Researcher: The target is the bacterial RQC P-site tRNA stabilizing factor.

Target sequence: MRLDIFLSDSRLIKRRTLAKKACEDGRVYVDGQRAKASKNIRAGQRIEIDFFSKSLEVEVLDIPKGNVKKQEAINLYKVLKEKTKRTGFL

Starting minibinder: QLPWERKYSDLLSMMFTPEDIKFMFYYIKNPDELTAEDAIYLINMRNDFKSTIERRAKVFSKEELELAEEFIEMLTRVIKKFKKREGISNNQ

Predicted complex (target, then binder):
């Protein structure tokens, strides 16, 4: 599955077009490397998202095969690490 | 989340967590509650968002740019109100 589709299906980033922009802005890493929106991802890979307030690292648990309900989206990944950024807090 | 907030929240999600978005909307709705500590944080959020929109303007739709400018203005009003309220305390 494309990275931008996974980010939107998982609701980590609300819409695919915004997930694509986040990748283009260099905010998204897969297995420690900056990733294009088109990168194919699979279960077991680690995605890091560089938000304003924190770096969020998740493990991909499942690749959806159809439509993802909002309540089920959190089941697609597991949060591994959150790292607070100095841009907002110490 | 109120219906009018959703259009801004979707745009903001490219660089802000749900917690960040709730924080910004809380002070948009409750500007008189803004503390000095939270004002520093809110100023940094507004500035970083504005910089991102300006740097990436050509990849955003006209509608997305209009939403971004509206939201930046809402944050700017909250910050201006805080600075006016605290202008006396900045005599240091």
């Amino acid at each position: 599955m494309r990275l931008d589709i996974f980010l939107s299906d998982s609701r980590l980033i609300k819409r695919r077009t915004l997930a694509k922009k986040a990748c283009e802005d260099g905010r998204v890493y897969v297995d420690g490397q900056r990733a294009k929106a088109s990168k194919n991802i699979r279960a077991g890979q680690r995605i890091e998202i560089d938000f304003f307030s924190k770096s969020l690292e998740v493990e991909v648990l499942d690749i959806p095969k159809g439509n993802v309900k909002k309540q089920e989206a959190i089941n697609l990944y597991k949060v591994l690490k959150e790292k607070t950024k100095r841009t907002g807090f110490l | 989340q109120l219906p009018w907030e959703r259009k801004y929240s979707d745009l903001l999600s490219m660089m802000f967590t749900p917690e960040d978005i709730k924080f910004m909307f809380y002070y948009i709705k409750n500007p008189d509650e803004l503390t000095a500590e939270d004002a520093i944080y809110l100023i940094n959020m507004r500035n970083d968002f504005k910089s991102t929109i300006e740097r990436r303007a050509k990849v955003f739709s006209k509608e997305e740019l209009e939403l971004a400018e509206e939201f930046i203005e809402m944050l700017t009003r909250v910050i201006k109100k805080f600075k006016k309220r605290e202008g006396i305390s900045n005599n240091q």

Modeller: All structures and binding changes discussed here are computational predictions, not measurements.

Researcher: The first round is M15L+R56L. Binder Met15 touches target Arg27 and shares a backbone hydrogen bond with Phe52. Binder Arg56 bonds to the target's Glu24 backbone and pairs with Asp25, but lies near Arg34. Does this cost us any binding?

Modeller: No, it gains predicted binding, and both mutations carry forward. Leu15 keeps those contacts and also packs against target Phe52, Leu56 rests on target Lys21, Glu24 and Asp25, and binder Asp48 gains a salt bridge to target Arg27. Better packing and less repulsion between arginines may both contribute.

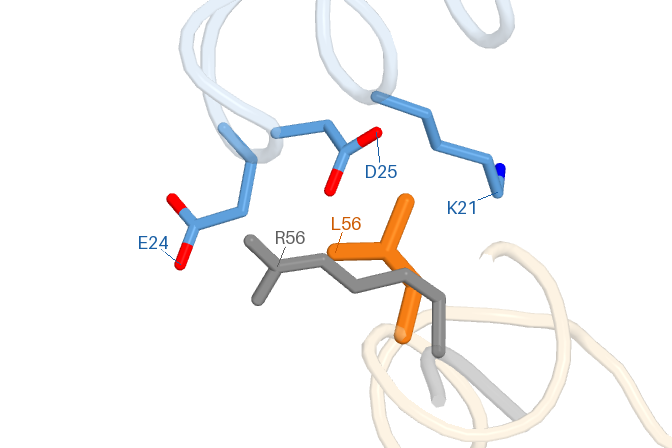
R56L, with the old side chain gray, the new one orange, and target Lys21, Glu24 and Asp25 blue. These views use one predicted model apiece and draw its polar contacts as dashes; the text follows the consensus of the predictions, so the two can differ.

Researcher: Binder Asp10 forms salt bridges with target Lys14 and Arg15, while binder Glu37 grazes target Phe89. Is D10E+E37K expected to increase affinity?

Modeller: No; a large decrease is expected, with no reliable bound arrangement to inspect. Glutamate keeps aspartate's charge, but its extra length may misalign those bridges. The charge reversal at 37 could also matter.

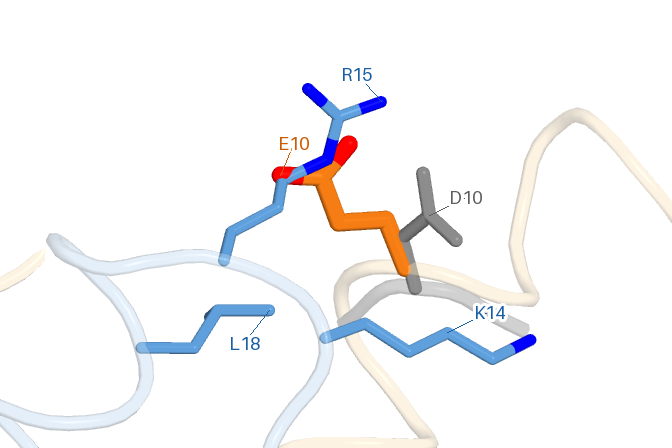
D10E overlaid on the earlier pose, near target Lys14, Arg15 and Leu18.

Researcher: Binder Tyr41 leans on target Phe52, and binder Phe60 on target Lys21. Does Y41S+F60W give better affinity than the best design so far?

Modeller: No, far poorer predicted affinity, and the binder cannot be placed with confidence. Serine may give up too much packing surface, or tryptophan may crowd the loop holding position 60.

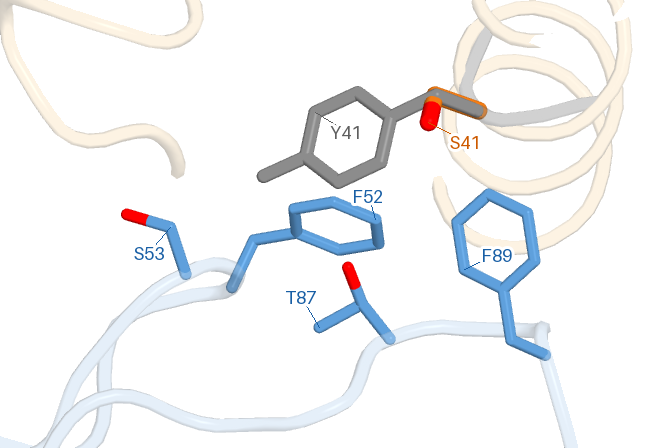
Y41S overlaid on the earlier pose, near target Phe52, Ser53 and Phe89.

Researcher: Binder Leu11 brushes target Leu18, and Glu64, in the binder's fourth helix, pairs with target Lys21. True or false: L11V+E64D and the best design so far bind about equally?

Modeller: False; the variant is predicted to bind worse. Val11 still only brushes Leu18, while Asp64 switches to target Arg15, perhaps because it is too short for Lys21. A hydrogen bond gained between binder Asn44 and the target's Thr87 backbone apparently does not compensate.

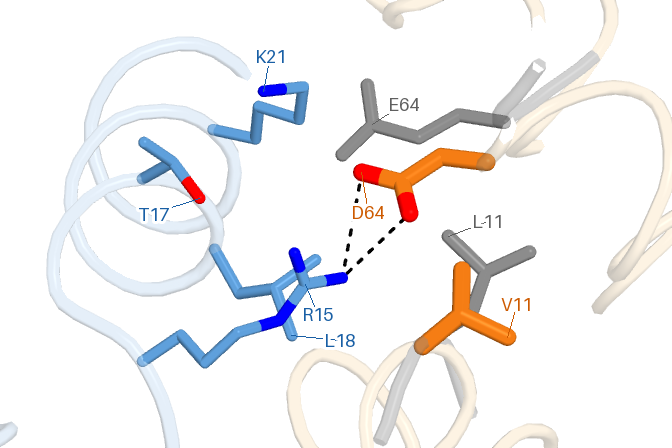
E64D and L11V near target Arg15, Leu18 and Lys21.

Researcher: Binder Thr17, in a loop, meets target Phe51 and Lys54; binder Leu56 covers target Lys21, Glu24 and Asp25. With T17F+L56R, does the binder become less sticky?

Modeller: Yes, much less sticky in the prediction, which yields no dependable complex. Phenylalanine may be too bulky there, and restoring Arg56 may bring back its repulsion.

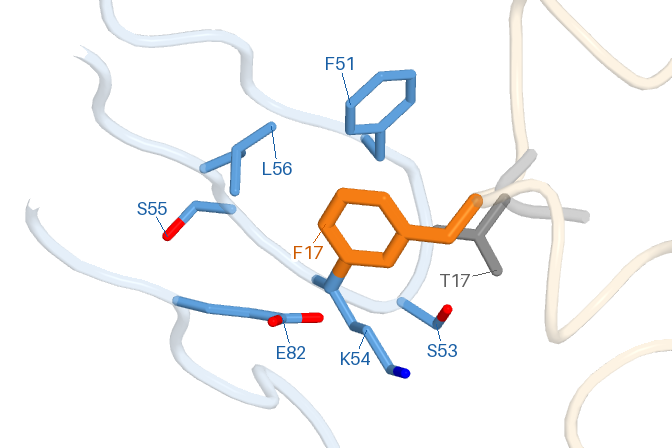
T17F near target Phe51, Ser53 and Lys54.

Researcher: In the binder's third helix, Asn44 touches target Phe52 and Val59 touches target Lys21. Is N44E+V59S predicted to strengthen or weaken binding?

Modeller: It is predicted to strengthen it, so both mutations stay. Glu44 still touches Phe52. Ser59 keeps the Lys21 contact, adds a hydrogen bond to it through its own backbone, and makes another to target Glu24. A small polar residue plausibly suits this charged patch, though the gain could come from either mutation.

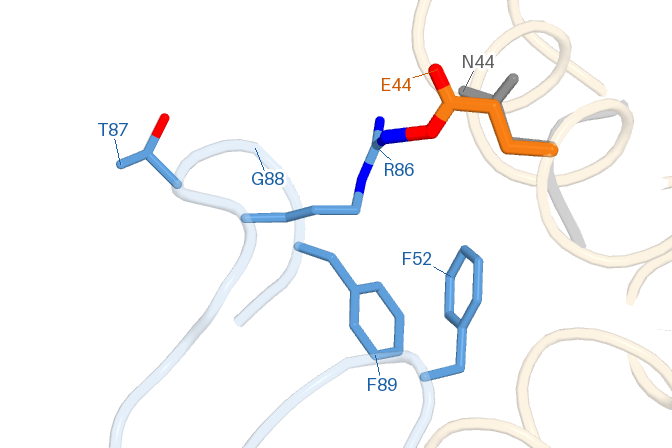
N44E near target Phe52, Arg86 and Thr87.

Researcher: Asp20, in the binder's second helix, hydrogen-bonds to target Ser53, and binder Tyr41 rests on target Phe52. Does D20W+Y41V cost us any binding?

Modeller: Yes, much of the predicted binding is lost, and no trustworthy pose emerges. Replacing a small hydrogen-bond acceptor with bulky tryptophan is a plausible cause, but the tyrosine ring disappears too.

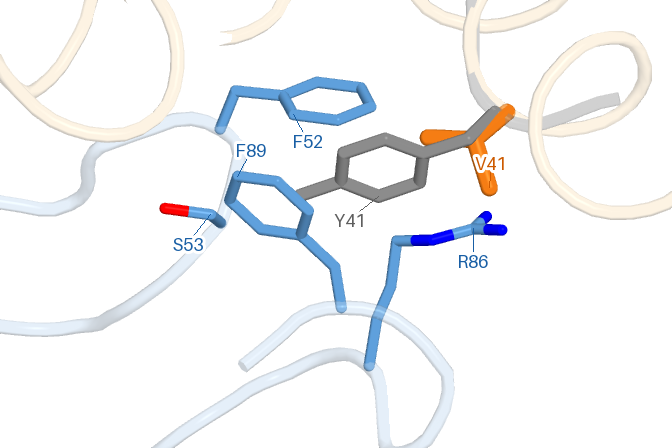
Y41V overlaid on the earlier pose, near target Phe52 and Phe89.

Researcher: D20K+F60P changes that same partner of target Ser53, plus the binder phenylalanine against target Lys21. Does it give better affinity than the best design so far?

Modeller: No, much poorer computed affinity, with the binder's placement uncertain. Lysine cannot accept a hydrogen bond as aspartate does and may repel target Lys54, while proline may distort the loop. Both rounds replacing Asp20 fare badly, which suggests it matters, though neither isolates it.

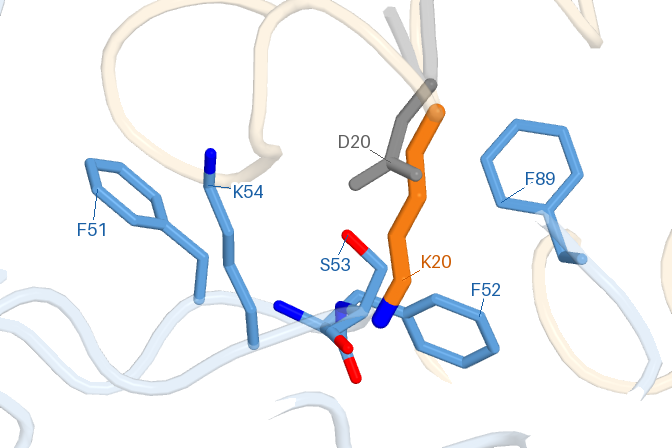
D20K overlaid on the earlier pose, near target Phe52, Ser53 and Lys54.

Researcher: In the binder's first helix, Leu11 skims target Leu18 and Ser13 contacts target Lys14. I claim L11F+S13L binds about as well as the best design so far. True or false?

Modeller: False; modelled binding is worse. Both new side chains keep the same partners, while binder Ser59 stops packing against target Lys21. The added bulk seems to buy nothing, but the contacts offer little further explanation.

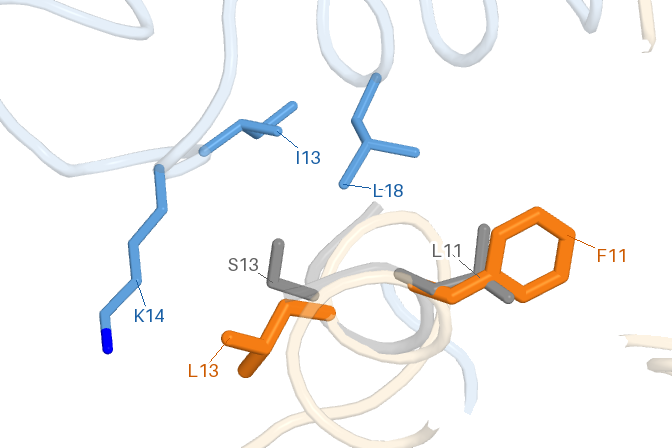
S13L and L11F near target Ile13, Lys14 and Leu18.

Researcher: Binder Asp10 now pairs with target Arg15, and binder Ser13 still meets target Lys14. Does D10Y+S13W make the binder less sticky?

Modeller: Yes, it is predicted to be less sticky. Both rings reach target Arg15 and Leu18, and Trp13 retains Lys14. However, the salt bridge at 10 disappears, as does the one from binder Glu64 to target Lys21. Extra packing seems a poor trade for charge pairing here.

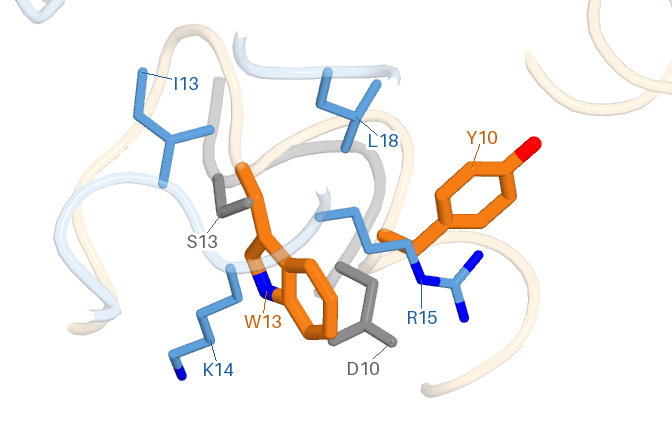
S13W and D10Y near target Lys14, Arg15 and Leu18.

Researcher: Binder Tyr41 sits against target Phe52, and binder Ser59 bonds to target Lys21 and Glu24. Should Y41R+S59K strengthen or weaken binding?

Modeller: It is predicted to weaken it. Lys59 keeps the backbone bond and forms a salt bridge with Glu24, but Arg41 hardly reaches target Phe52 and Ser53. Binder Leu15 and Leu56 also lose their packing against target Phe52 and Glu24, respectively, which may outweigh the new bridge.

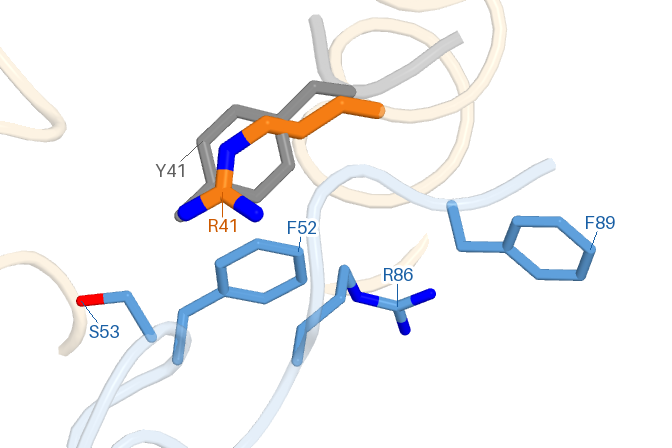
Y41R near target Phe52, Ser53, Arg86 and Phe89.

Researcher: Binder Thr17 contacts target Phe51 and Lys54, and binder Tyr41 contacts target Phe52. Does T17P+Y41K cost us anything?

Modeller: Yes, predicted binding falls sharply. Pro17 keeps threonine's partners, but Lys41 finds no lasting contact and the binder shifts. Although new contacts appear elsewhere, binder Met14, Leu15 and Phe16 come away from target Ala22, Arg27 and Phe52, respectively. That disturbed central packing probably accounts for the loss.

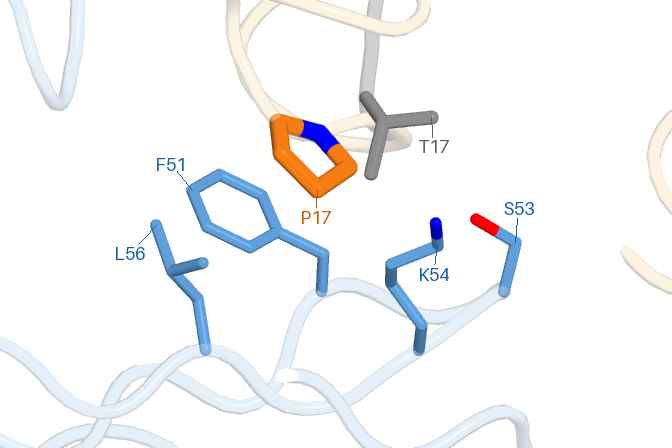
T17P near target Phe51, Ser53 and Lys54.

Researcher: Binder Leu11 only just reaches target Leu18, and binder Ser13 touches target Lys14. Is L11W+S13M expected to increase affinity?

Modeller: No; a large decrease is expected. Trp11 now packs against Leu18 and Met13 keeps Lys14, but binder Leu15 loses its packing with target Phe52. Larger residues may nudge the first helix out of position.

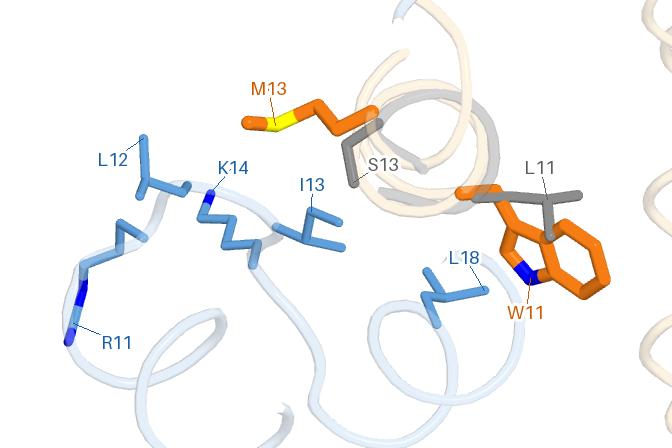
S13M and L11W near target Ile13, Lys14 and Leu18.

Researcher: Phe16, in a binder loop, lies against target Phe52, and binder Glu64 pairs with target Lys21. Does F16W+E64D give better affinity than the best design so far?

Modeller: No, far poorer predicted affinity. Trp16 still meets Phe52, but binder Leu15 no longer packs there, possibly through crowding. Asp64 again turns to target Arg15, which loses its bridge to binder Asp10. Even conservative mutations can apparently rearrange their neighbours.

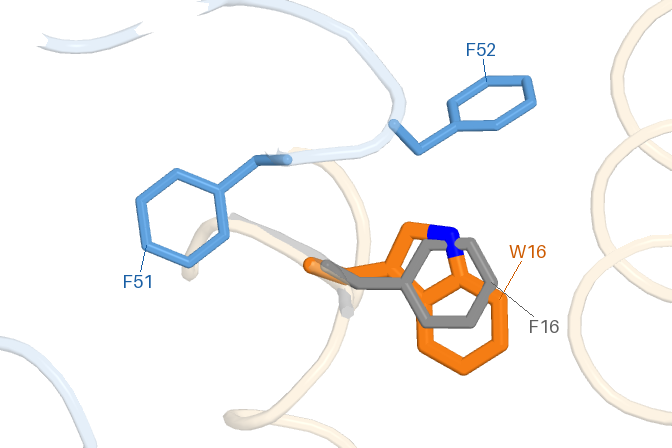
F16W near target Phe51 and Phe52.

Researcher: In the binder's third helix, Glu37 has no stable target contact and Tyr41 touches target Phe52. True or false: E37K+Y41V binds about as well as the best design so far?

Modeller: False; it is predicted to bind better, and both mutations carry forward. Lys37 and Val41 both settle against target Phe89, whose ring plausibly suits valine and lysine's hydrocarbon stem. Each mutation also appears in an earlier, much weaker variant, which casts suspicion on their partners there, D10E and D20W, although these two may help only together.

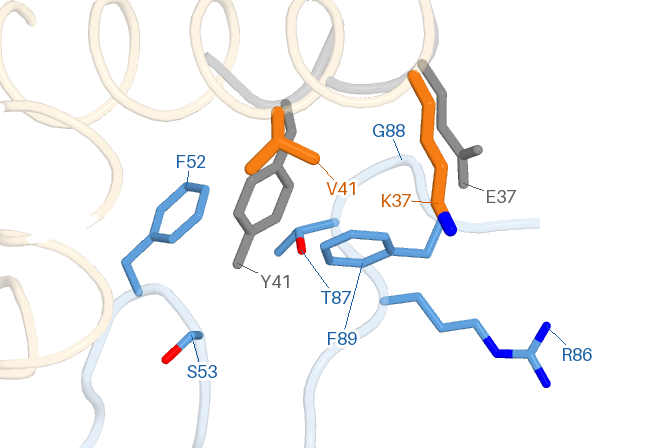
Y41V and E37K near target Phe52, Gly88 and Phe89.

Researcher: Binder Glu33, in a loop, makes no consistent contact, while binder Asp48 pairs with target Arg27 and touches Phe52. With E33K+D48F, does the binder become less sticky?

Modeller: No, it is modelled as about equally sticky, and neither mutation is kept. Lys33 also lacks a steady partner. Phe48 lies against Arg27 and Phe52, so ring packing may offset the lost salt bridge.

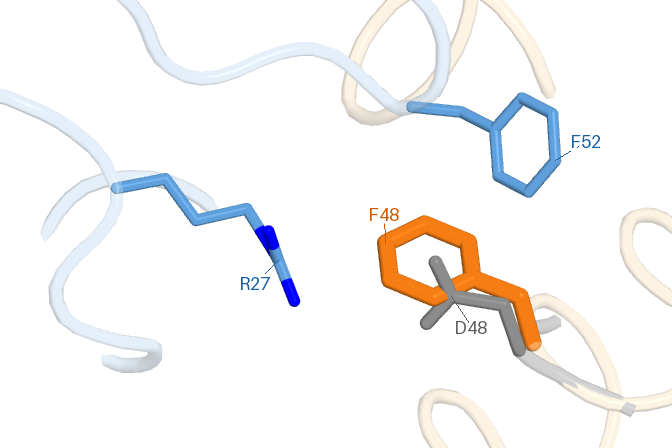
D48F near target Arg27 and Phe52.

Researcher: T17P+D48F replaces that same aspartate, along with the binder threonine touching target Phe51 and Lys54. Is it predicted to strengthen or weaken binding?

Modeller: Neither; predicted binding stays about the same, so the best design so far stands. Both residues keep their partners, and binder Glu19 gains a salt bridge to target Lys54. Proline seems tolerable here, making Y41K the likelier source of the drop with T17P+Y41K, though the surrounding sequence differs.

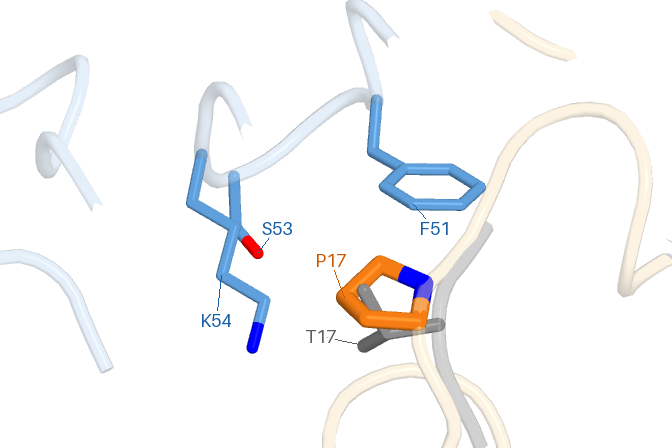
T17P beside target Phe51, Ser53 and Lys54.

Researcher: Which design is best overall?

Modeller: The one carrying M15L+E37K+Y41V+N44E+R56L+V59S, which has a confidently modelled interface and is predicted to bind far better than the start.

Its sequence: QLPWERKYSDLLSMLFTPEDIKFMFYYIKNPDELTAKDAIVLIEMRNDFKSTIERLAKSFSKEELELAEEFIEMLTRVIKKFKKREGISNNQ

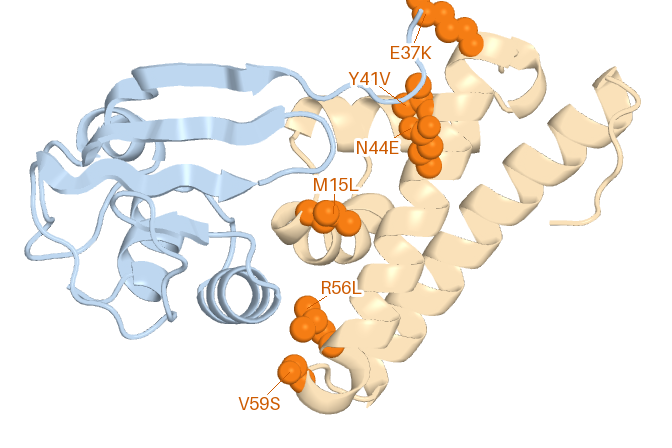
The final complex, with the target pale blue, the binder pale orange and the mutated side chains as orange spheres.

Researcher: What does this target want from a binder?

Modeller: The predictions favor close packing around target Phe52, supplied by binder Leu15, Phe16, Glu44, Met45 and Asp48, with a backbone hydrogen bond from Leu15. Nonpolar surface also serves elsewhere: binder Met14 covers target Leu18, Lys21 and Ala22, binder Leu56 and Phe60 meet target Lys21, and binder Lys37 and Val41 meet target Phe89.

Around that packing, they favor polar side chains of suitable length: aspartate at binder position 10 and glutamate at 64 for the target's Lys14, Arg15 and Lys21 patch, aspartate at 20 for target Ser53, and serine at 59 for target Glu24. Proline at 17 and phenylalanine at 48 appear tolerated, without evident gain.

They disfavor variants with extra bulk at binder positions 11, 13 or 16, long positive side chains at 41, or replacements for Asp10, Asp20, Phe60 or Glu64. Since the mutations come in pairs, each single-position preference is an inference. Several variants add contacts yet lose predicted binding, so a new contact looks most promising when the existing packing and charge pairs survive it.